User: A glutamate in a loop of the forespore shell protein from Hydrogenibacillus meets both chains of this antibody Fv.

Target: MTMAETKPRHEVGLVDRKALAISGVVRIERFDRERFVLETDGGPLVITGAQLELKNFDVEAGEVAIEGRIDALQYVEAPDGRTKGWLGKLFR

Starting antibody: VH: QVQLLESGGKLVKPGGSLRLSCAASGFTFSNSHMIWIRQAPGKGLEWISYIDNSGSRIIYADSLMGRFTISRDNAKNSLYLQMNSLRTEDTAVYYCARRLPPLIQIKYGELGNIHWGQGTLVTVSS VL: DIVMTQSPLSLPVTPGEPASISCRSSQSSSDSTIGIALEWYLQKPGQSPQLLIYLISNRASGVPDRFSGSGSGTDFTLKISRVEAEDAGVYYCMQKSQTPSTFGGGTKVEIK

Predicted starting complex, target first:
């Protein structure tokens, strides 16, 4: 009740598997047309697909919008406590 | 219909205080992030403060030097700006603004949309 | 703070002719992969500002296709392919990549 009203939300909304809105984004680590790697209040998040484009970003609001063909959204955990080490394997 | 209505602007003397209000209707205020922006007469726009939907994340422009406080009351659909130690350079039209929740933005093709109020004039003069 | 510099400060335009407005940031975003999240606003006389373009090149809902935005790095441009009388006003760019968000100084478009 009161805790939900005082915490920032991390929300994901997907429309038609084409348009994706994400809140509670701390940082965009990197992206290209096939993948977005985000740090979020819900943890590290990898989005995969095709023809992905960043359509909006607002640093103060922590909001990201992506369009393209969305294939997967996967929350990941760093095995050694460092996000870059684990996520670097995914990129290479 | 989204409506934002600022009020409380008036003439005050330097060193005085003033509280602005922004009444919101036509949308889910408690899910929206809110912004105060000002415009001195004949001058450009200046972003001054931001508050997230819960009120837990607040950011101020450094130029305010700690003199203003942003707040919100989600039960009353209202945003506030408490202005203290007013100076003549604070003379401006003050606007509140908000963005739609992200899912609504993408669902209805309204990405990037921001709605501004009509503004309220604060004059700081002897 | 990122300083946004607009040019020209004033732009008289004959109706039906194109207009071009420039905006330059004092630095790139600290996150090199994102760049500058740049918006363009129009403030018509006696009105509050309205959003035209978000994230460099995307038109906001209801904005005519004669408005287009482009740019990369620190240099950005708003173009109006055919200026109409209703386009008169002051145009502002704004960056949302780095707190605090900052506006350019404005470009006044006048219809001659």
């Amino acid at each position: 009740m009161t805790m939900a009203e005082t915490k920032p939300r991390h929300e994901v909304g997907l429309v038609d598997r084409k348009a994706l809105a994400i809140s509670g984004v701390v940082r965009i680590e990197r992206f290209d047309r096939e993948r977005f790697v985000l740090e979020t209040d819900g943890g590290p998040l990898v989005i995969t697909g095709a023809q992905l484009e960043l359509k909006n970003f607002d640093v103060e609001a922590g909001e990201v919008a992506i369009e393209g063909r969305i294939d997967a959204l996967q929350y990941v955990e760093a095995p050694d406590g460092r996000t870059k080490g684990w996520l670097g394997k995914l990129f290479r | 219909q989204v409506q934002l209505l600022e009020s409380g602007g008036k003439l005050v003397k330097p060193g005085g205080s003033l509280r602005l209000s922004c009444a919101a209707s036509g949308f889910t205020f408690s899910n929206s992030h809110m912004i105060w922006i000002r415009q001195a007469p004949g001058k450009g726009l200046e972003w001054i403060s931001y508050i997230d939907n819960s009120g837990s994340r607040i950011i101020y422009a450094d130029s305010l030097m700690g003199r203003f406080t942003i707040s919100r009351d989600n039960a009353k659909n209202s945003l506030y700006l408490q202005m203290n130690s007013l100076r003549t350079e604070d003379t401006a039209v003050y606007y509140c603004a908000r963005r739609l929740p992200p899912l609504i933005q993408i669902k209805y093709g309204e990405l990037g949309n921001i709605h501004w109020g009509q503004g309220t004039l604060v004059t700081v003069s002897s | 703070d990122i300083v946004m510099t607009q040019s020209p400060l004033s732009l008289p335009v004959t109706p039906g002719e194109p207009a071009s407005i420039s905006c330059r940031s004092s630095q790139s975003s600290s996150d090199s992969t994102i760049g500058i999240a740049l918006e363009w606003y129009l403030q018509k006389p006696g009105q509050s500002p309205q959003l035209l373009i978000y994230l460099i090149s995307n038109r906001a809902s209801g904005v005519p296709d004669r408005f287009s935005g482009s740019g990369s790095g620190t240099d950005f441009t708003l173009k109006i392919s055919r200026v109409e009388a209703e386009d008169a006003g002051v145009y502002y760019c704004m960056q949302k990549s780095q707190t605090p968000s900052t506006f350019g100084g404005g470009t006044k478009v006048e219809i001659k």

How are mutations judged?

Advisor: All structures and binding effects are computed, not measured. Numbering runs sequentially along each chain, and residues without a heavy-chain or light-chain label are the target's. That glutamate is Glu60.

User: Heavy-chain Ser54 grazes Thr6. Does binding survive Ser54Arg intact?

Advisor: Yes, predicted binding is unchanged. The arginine forms a salt bridge with Glu11 but approaches Arg9, so attraction and repulsion may cancel.

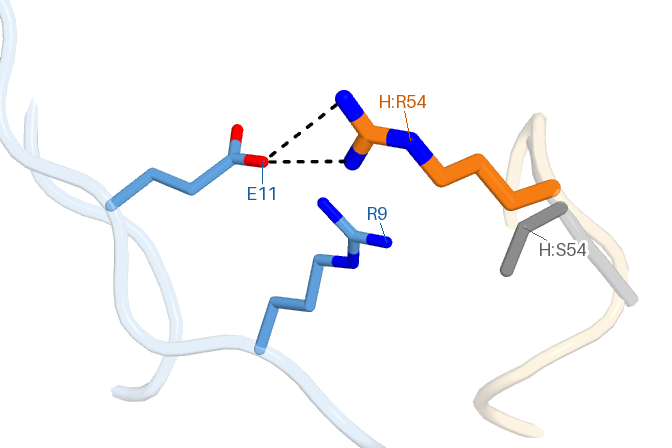
Heavy-chain Ser54Arg near Arg9 and Glu11, with the old side chain gray, the new orange and the target blue. The close-ups each come from a single predicted structure, whose polar contacts are dashed; the text counts only contacts that most of the models share.

User: Take heavy-chain Leu103Asn, Lys107Ile and Gly112Tyr with light-chain Thr33Met. The originals respectively contact Gly13, graze Val15, graze Asn56 and contact Arg30. Does this variant hold on as well?

Advisor: No, it is predicted to hold less well, with no reliable pose. Polar asparagine may suit the surface at Gly13 poorly, but no mutation is isolated.

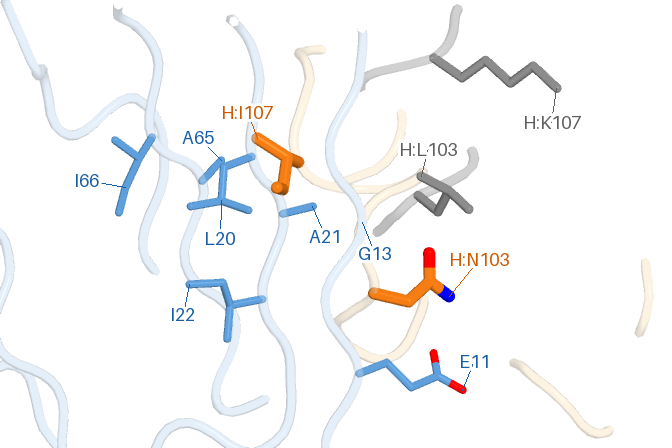
Heavy-chain Lys107Ile and Leu103Asn overlaid near Gly13 and Ala21.

User: Imagine heavy-chain Tyr50Leu and Arg99Gly with light-chain Leu55Tyr and Lys96Tyr. In order, the originals touch Glu60 and Ala61, graze Asp58, touch Leu54 and Lys55, and pair with Asp58. How does affinity compare?

Advisor: Predicted affinity is lower, and placement is uncertain. Removing two positive charges near Asp58 plausibly contributes.

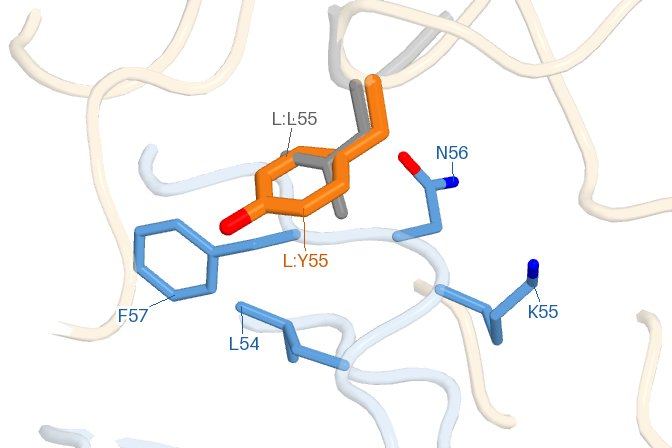
Light-chain Leu55Tyr overlaid near Leu54 and Lys55.

User: Heavy-chain Arg57 and light-chain Ser101 hydrogen-bond to Glu60, which light-chain Pro100 brushes. Heavy-chain Ile106 covers Val15 and Ala19 through Ala21. Is complex formation favored by Arg57Tyr, Ser101Ile, Pro100Val and Ile106Thr together?

Advisor: It is predicted to be disfavored, and no convincing pose emerges. The set may disturb both the Glu60 bonds and hydrophobic packing.

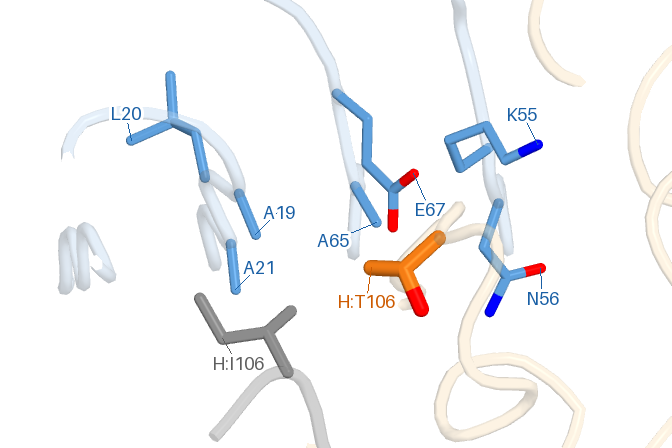
Heavy-chain Ile106Thr overlaid near Ala19, Leu20 and Ala21.

User: Light-chain Ile34 rests on Ile28 and Phe57, while light-chain Ser97 skims Phe57 and Val59. Does binding survive light-chain Ile34Val, Ser97Leu, Pro100Tyr and Ser101Arg, the last two beside Glu60?

Advisor: No, it weakens in the prediction, leaving the pose unresolved. Arginine could complement Glu60, but may not fit where serine does.

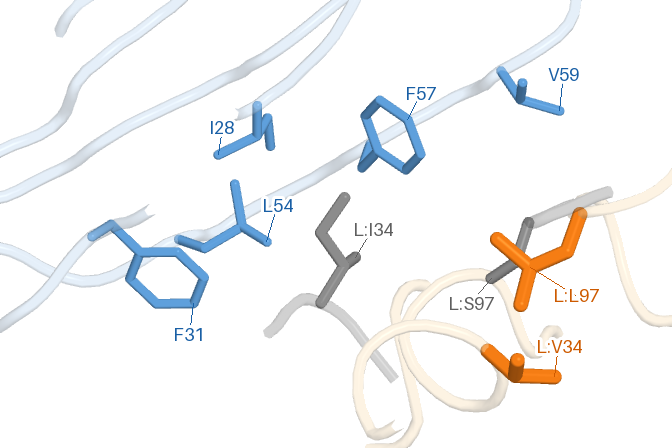
Light-chain Ile34Val and Ser97Leu overlaid near Ile28, Phe57 and Val59.

User: Consider heavy-chain Asp52Gly, Arg57Leu and Leu103Val with light-chain Ser101Trp. The aspartate has no steady contact, the leucine meets Gly13, and the others bond to Glu60. Does this hold as well?

Advisor: No, the predicted hold is weaker, without a dependable pose. Losing polar partners for Glu60 is one possible cause.

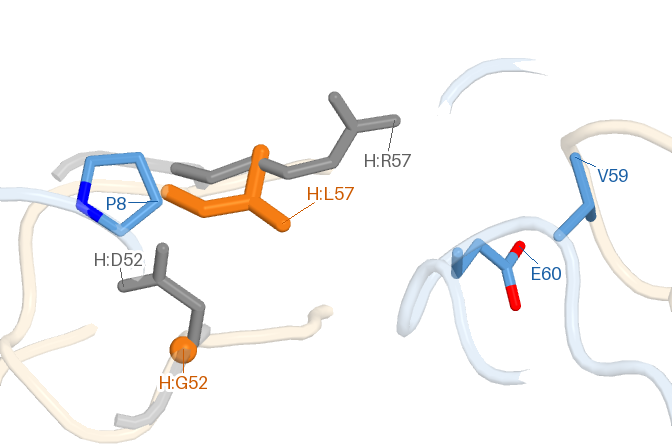
Heavy-chain Arg57Leu and Asp52Gly overlaid near Pro8 and Glu60.

User: Imagine only heavy-chain Ser54Thr, at the position grazing Thr6. How does affinity compare?

Advisor: Predicted affinity is comparable. Threonine makes no lasting contact, and with arginine also neutral, this position seems peripheral.

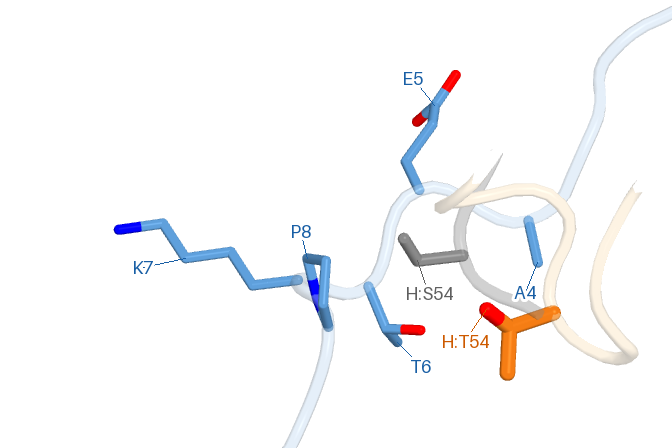
Heavy-chain Ser54Thr near Thr6 and Pro8.

User: Is the complex favored by heavy-chain Leu103Gln and Gly112Gln with light-chain Thr33Ala and Lys96Tyr? The originals meet Gly13, Asn56 (faintly), Arg30 and Asp58, respectively.

Advisor: It is computed to be disfavored, with no trustworthy pose. Tyrosine cannot keep the Asp58 salt bridge, though the other mutations may matter too.

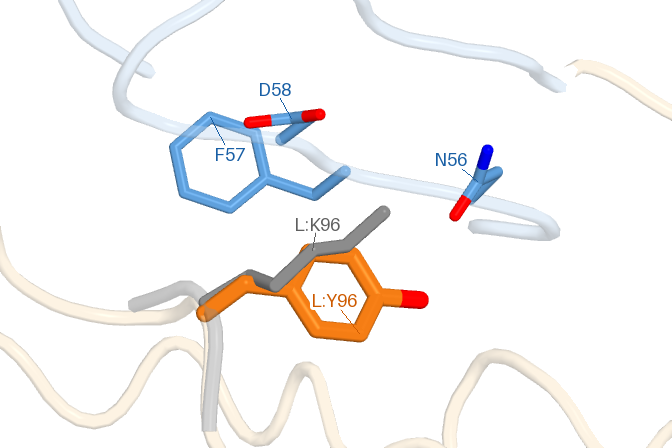
Light-chain Lys96Tyr overlaid near Asp58.

User: Heavy-chain Pro102 touches Ala21 and Glu63, and its neighbor touches Gly13. Does binding survive heavy-chain Pro102Val and Leu103Phe?

Advisor: Yes, predicted binding improves greatly, making this the best design so far. Valine extends to Asn56, Val64 and Ala65, and forms a backbone hydrogen bond with Glu63, plausibly through the amide hydrogen that proline lacks. Phenylalanine spreads over Glu11 through Gly13 and Ala21 through Ser23, where small residues probably leave room for a ring. Heavy-chain Gln105 also gains a bond to Asn56. The two mutations share the credit.

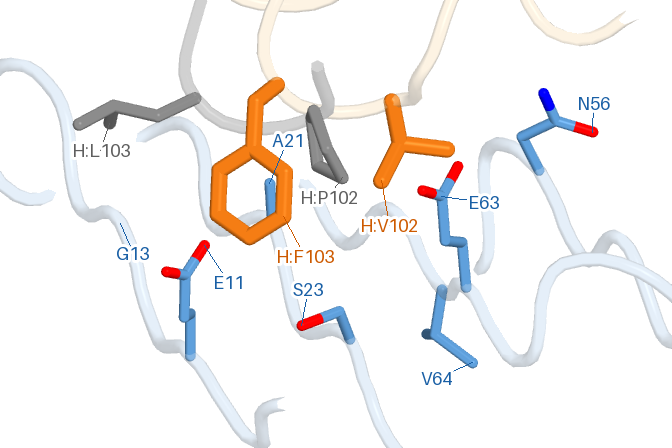
Heavy-chain Leu103Phe and Pro102Val near Gly13, Ala21 and Glu63.

User: Now add light-chain Ser30Pro, Thr33Tyr, Ala37Leu and Lys96Arg. Here the serine has no steady partner, the threonine grazes Ile28, the alanine touches Phe57, and the lysine's backbone bonds to Val59. Does it hold as well?

Advisor: Yes, it is predicted to hold better, and becomes the best design so far. Tyrosine lies against Arg30 and the helix at Gly88, its backbone bonding to Glu29. Leucine reaches Leu54 as well as Phe57, arginine bridges Asp58 and Glu60, and proline just brushes Arg27. Fuller packing and charge pairing probably combine.

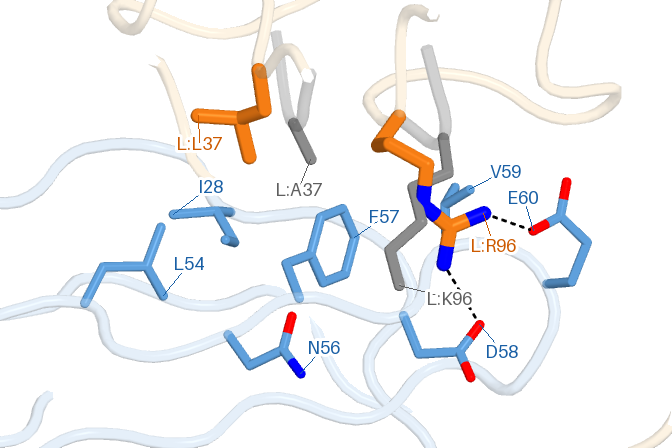
Light-chain Lys96Arg and Ala37Leu near Leu54, Phe57, Asp58 and Glu60.

User: Imagine that design with heavy-chain Leu111Phe, where leucine rests on Lys55. How does affinity compare?

Advisor: Predicted affinity is higher, so this becomes the best design so far. The ring keeps Lys55 and adds Asn56, Ala65 and Glu67, apparently covering strand surface that leucine leaves open.

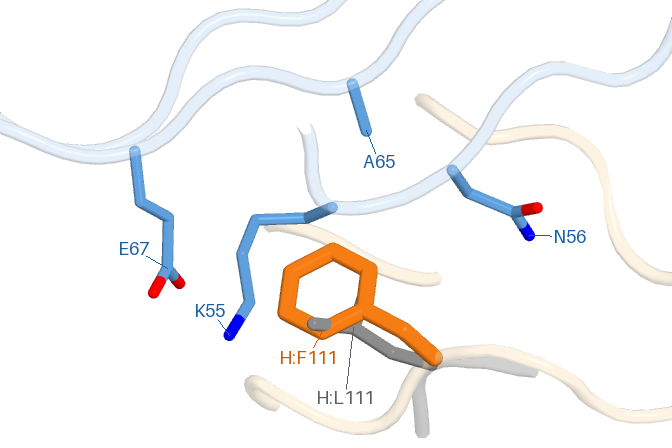
Heavy-chain Leu111Phe near Lys55, Asn56, Ala65 and Glu67.

User: Heavy-chain Gln105 hydrogen-bonds to Asn56. Is the complex favored by Gln105Glu?

Advisor: It is predicted to be neither favored nor disfavored, so glutamine stays. Similarly shaped glutamate keeps the bond, suggesting charge matters little here.

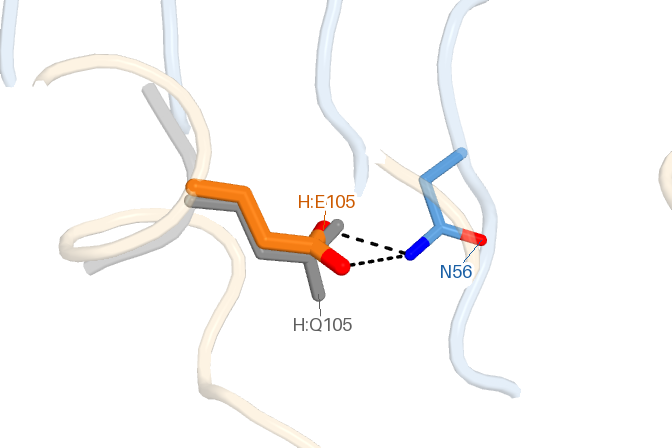
Heavy-chain Gln105Glu beside Asn56.

User: Light-chain Ser32 bonds to the backbone of Ile28 and Glu29. Does binding survive Ser32Gly?

Advisor: Yes, predicted binding is intact, though serine stays. The bonds vanish while neighboring contacts rearrange, perhaps compensating.

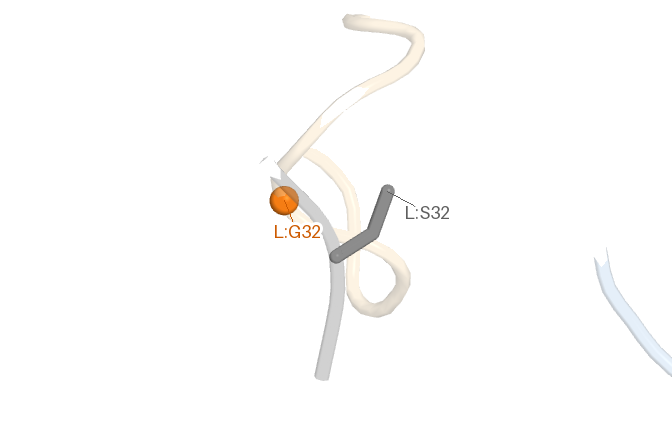
Light-chain Ser32Gly, with no target residue close enough to draw.

User: Take heavy-chain Ser56His and Gly109Asn with light-chain Asp31Tyr and Leu37Trp. The serine grazes Thr6 and Pro8, the glycine grazes Glu67, the aspartate meets Arg27 and Lys84, and the leucine meets Leu54 and Phe57. Does it hold as well?

Advisor: No, the predicted hold weakens. Histidine gains a bond to Thr6 and asparagine still grazes Glu67, but tyrosine loses the backbone bond to Arg27, and tryptophan trades its hydrophobic partners for Asn56. Those losses may outweigh the gain.

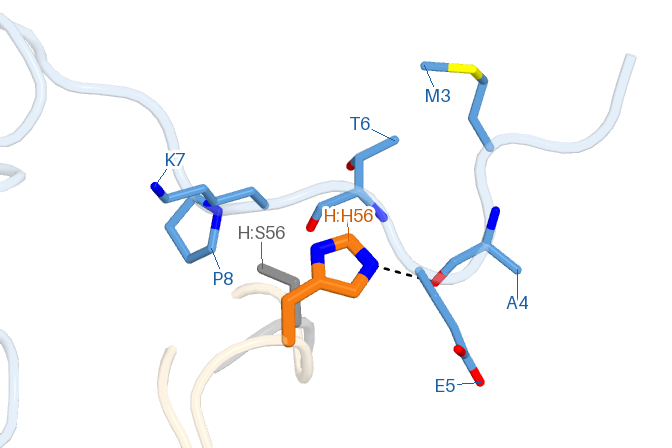
Heavy-chain Ser56His near Glu5 and Thr6.

User: Imagine heavy-chain Val102Thr and Phe111Tyr, both packing around Ala65, with light-chain Leu37Lys and Pro100Arg, whose originals touch Leu54 and Phe57, and graze Glu60. How does affinity compare?

Advisor: Predicted affinity is far lower. The new hydroxyls bond to Glu63 and Glu67, but lysine puts a charge against Phe57 and Val59, and arginine finds no steady partner. Light-chain backbone bonding with Ile28 and Glu29 is also lost. Burying polar groups may cost more than the new bonds return.

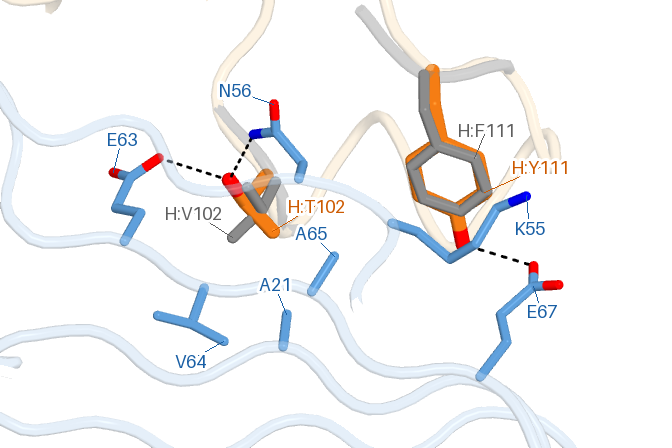
Heavy-chain Val102Thr and Phe111Tyr near Glu63, Ala65 and Glu67.

User: Heavy-chain Val102 packs from Glu63 to Ala65, and Phe103 covers Gly13 and Ala21. Is the complex favored by Val102Arg with Phe103Leu?

Advisor: It is predicted to be strongly disfavored, with no credible pose. Leucine is accommodated in the starting design, so bulky, charged arginine is suspect, though losing the ring probably hurts too.

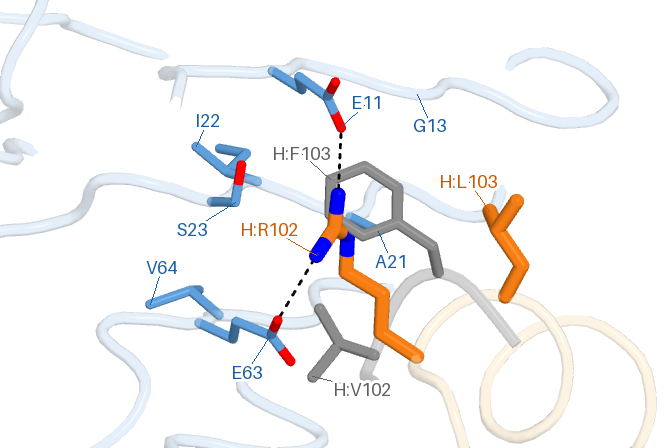
Heavy-chain Phe103Leu and Val102Arg overlaid near Gly13, Ala21 and Glu63.

User: Which design is best overall?

Advisor: The one combining heavy-chain Pro102Val, Leu103Phe and Leu111Phe with light-chain Ser30Pro, Thr33Tyr, Ala37Leu and Lys96Arg. It is predicted to bind far better than the start, with a confidently modeled interface.

Sequence: VH: QVQLLESGGKLVKPGGSLRLSCAASGFTFSNSHMIWIRQAPGKGLEWISYIDNSGSRIIYADSLMGRFTISRDNAKNSLYLQMNSLRTEDTAVYYCARRLPVFIQIKYGEFGNIHWGQGTLVTVSS VL: DIVMTQSPLSLPVTPGEPASISCRSSQSSPDSYIGILLEWYLQKPGQSPQLLIYLISNRASGVPDRFSGSGSGTDFTLKISRVEAEDAGVYYCMQRSQTPSTFGGGTKVEIK

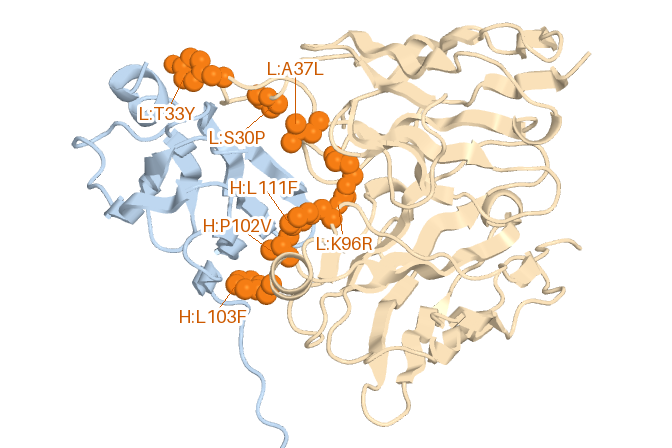
The final complex, with the target pale blue, the binder pale orange and mutated side chains as orange spheres.

User: What does this target want from a binder?

Advisor: The predictions favor hydrophobic cover on its strands: compact valine at heavy-chain 102, phenylalanine at heavy-chain 103 and 111, retained heavy-chain Ile106, and light-chain Leu37 against Leu54 and Phe57. Light-chain Tyr33 extends the contact to Arg30 and Gly88. Around acidic Asp58 and Glu60, they favor positive charge and hydrogen bonding from light-chain Arg96 and Ser101 and heavy-chain Arg57. Heavy-chain 54 and 105 and light-chain 32 tolerate the substitutions tried.

They discourage polar or charged replacements at the hydrophobic positions, oversized residues at light-chain 37, and stripping the acidic patch of its partners. Those warnings rest on grouped mutations, and only heavy-chain Leu111Phe shows a predicted gain on its own.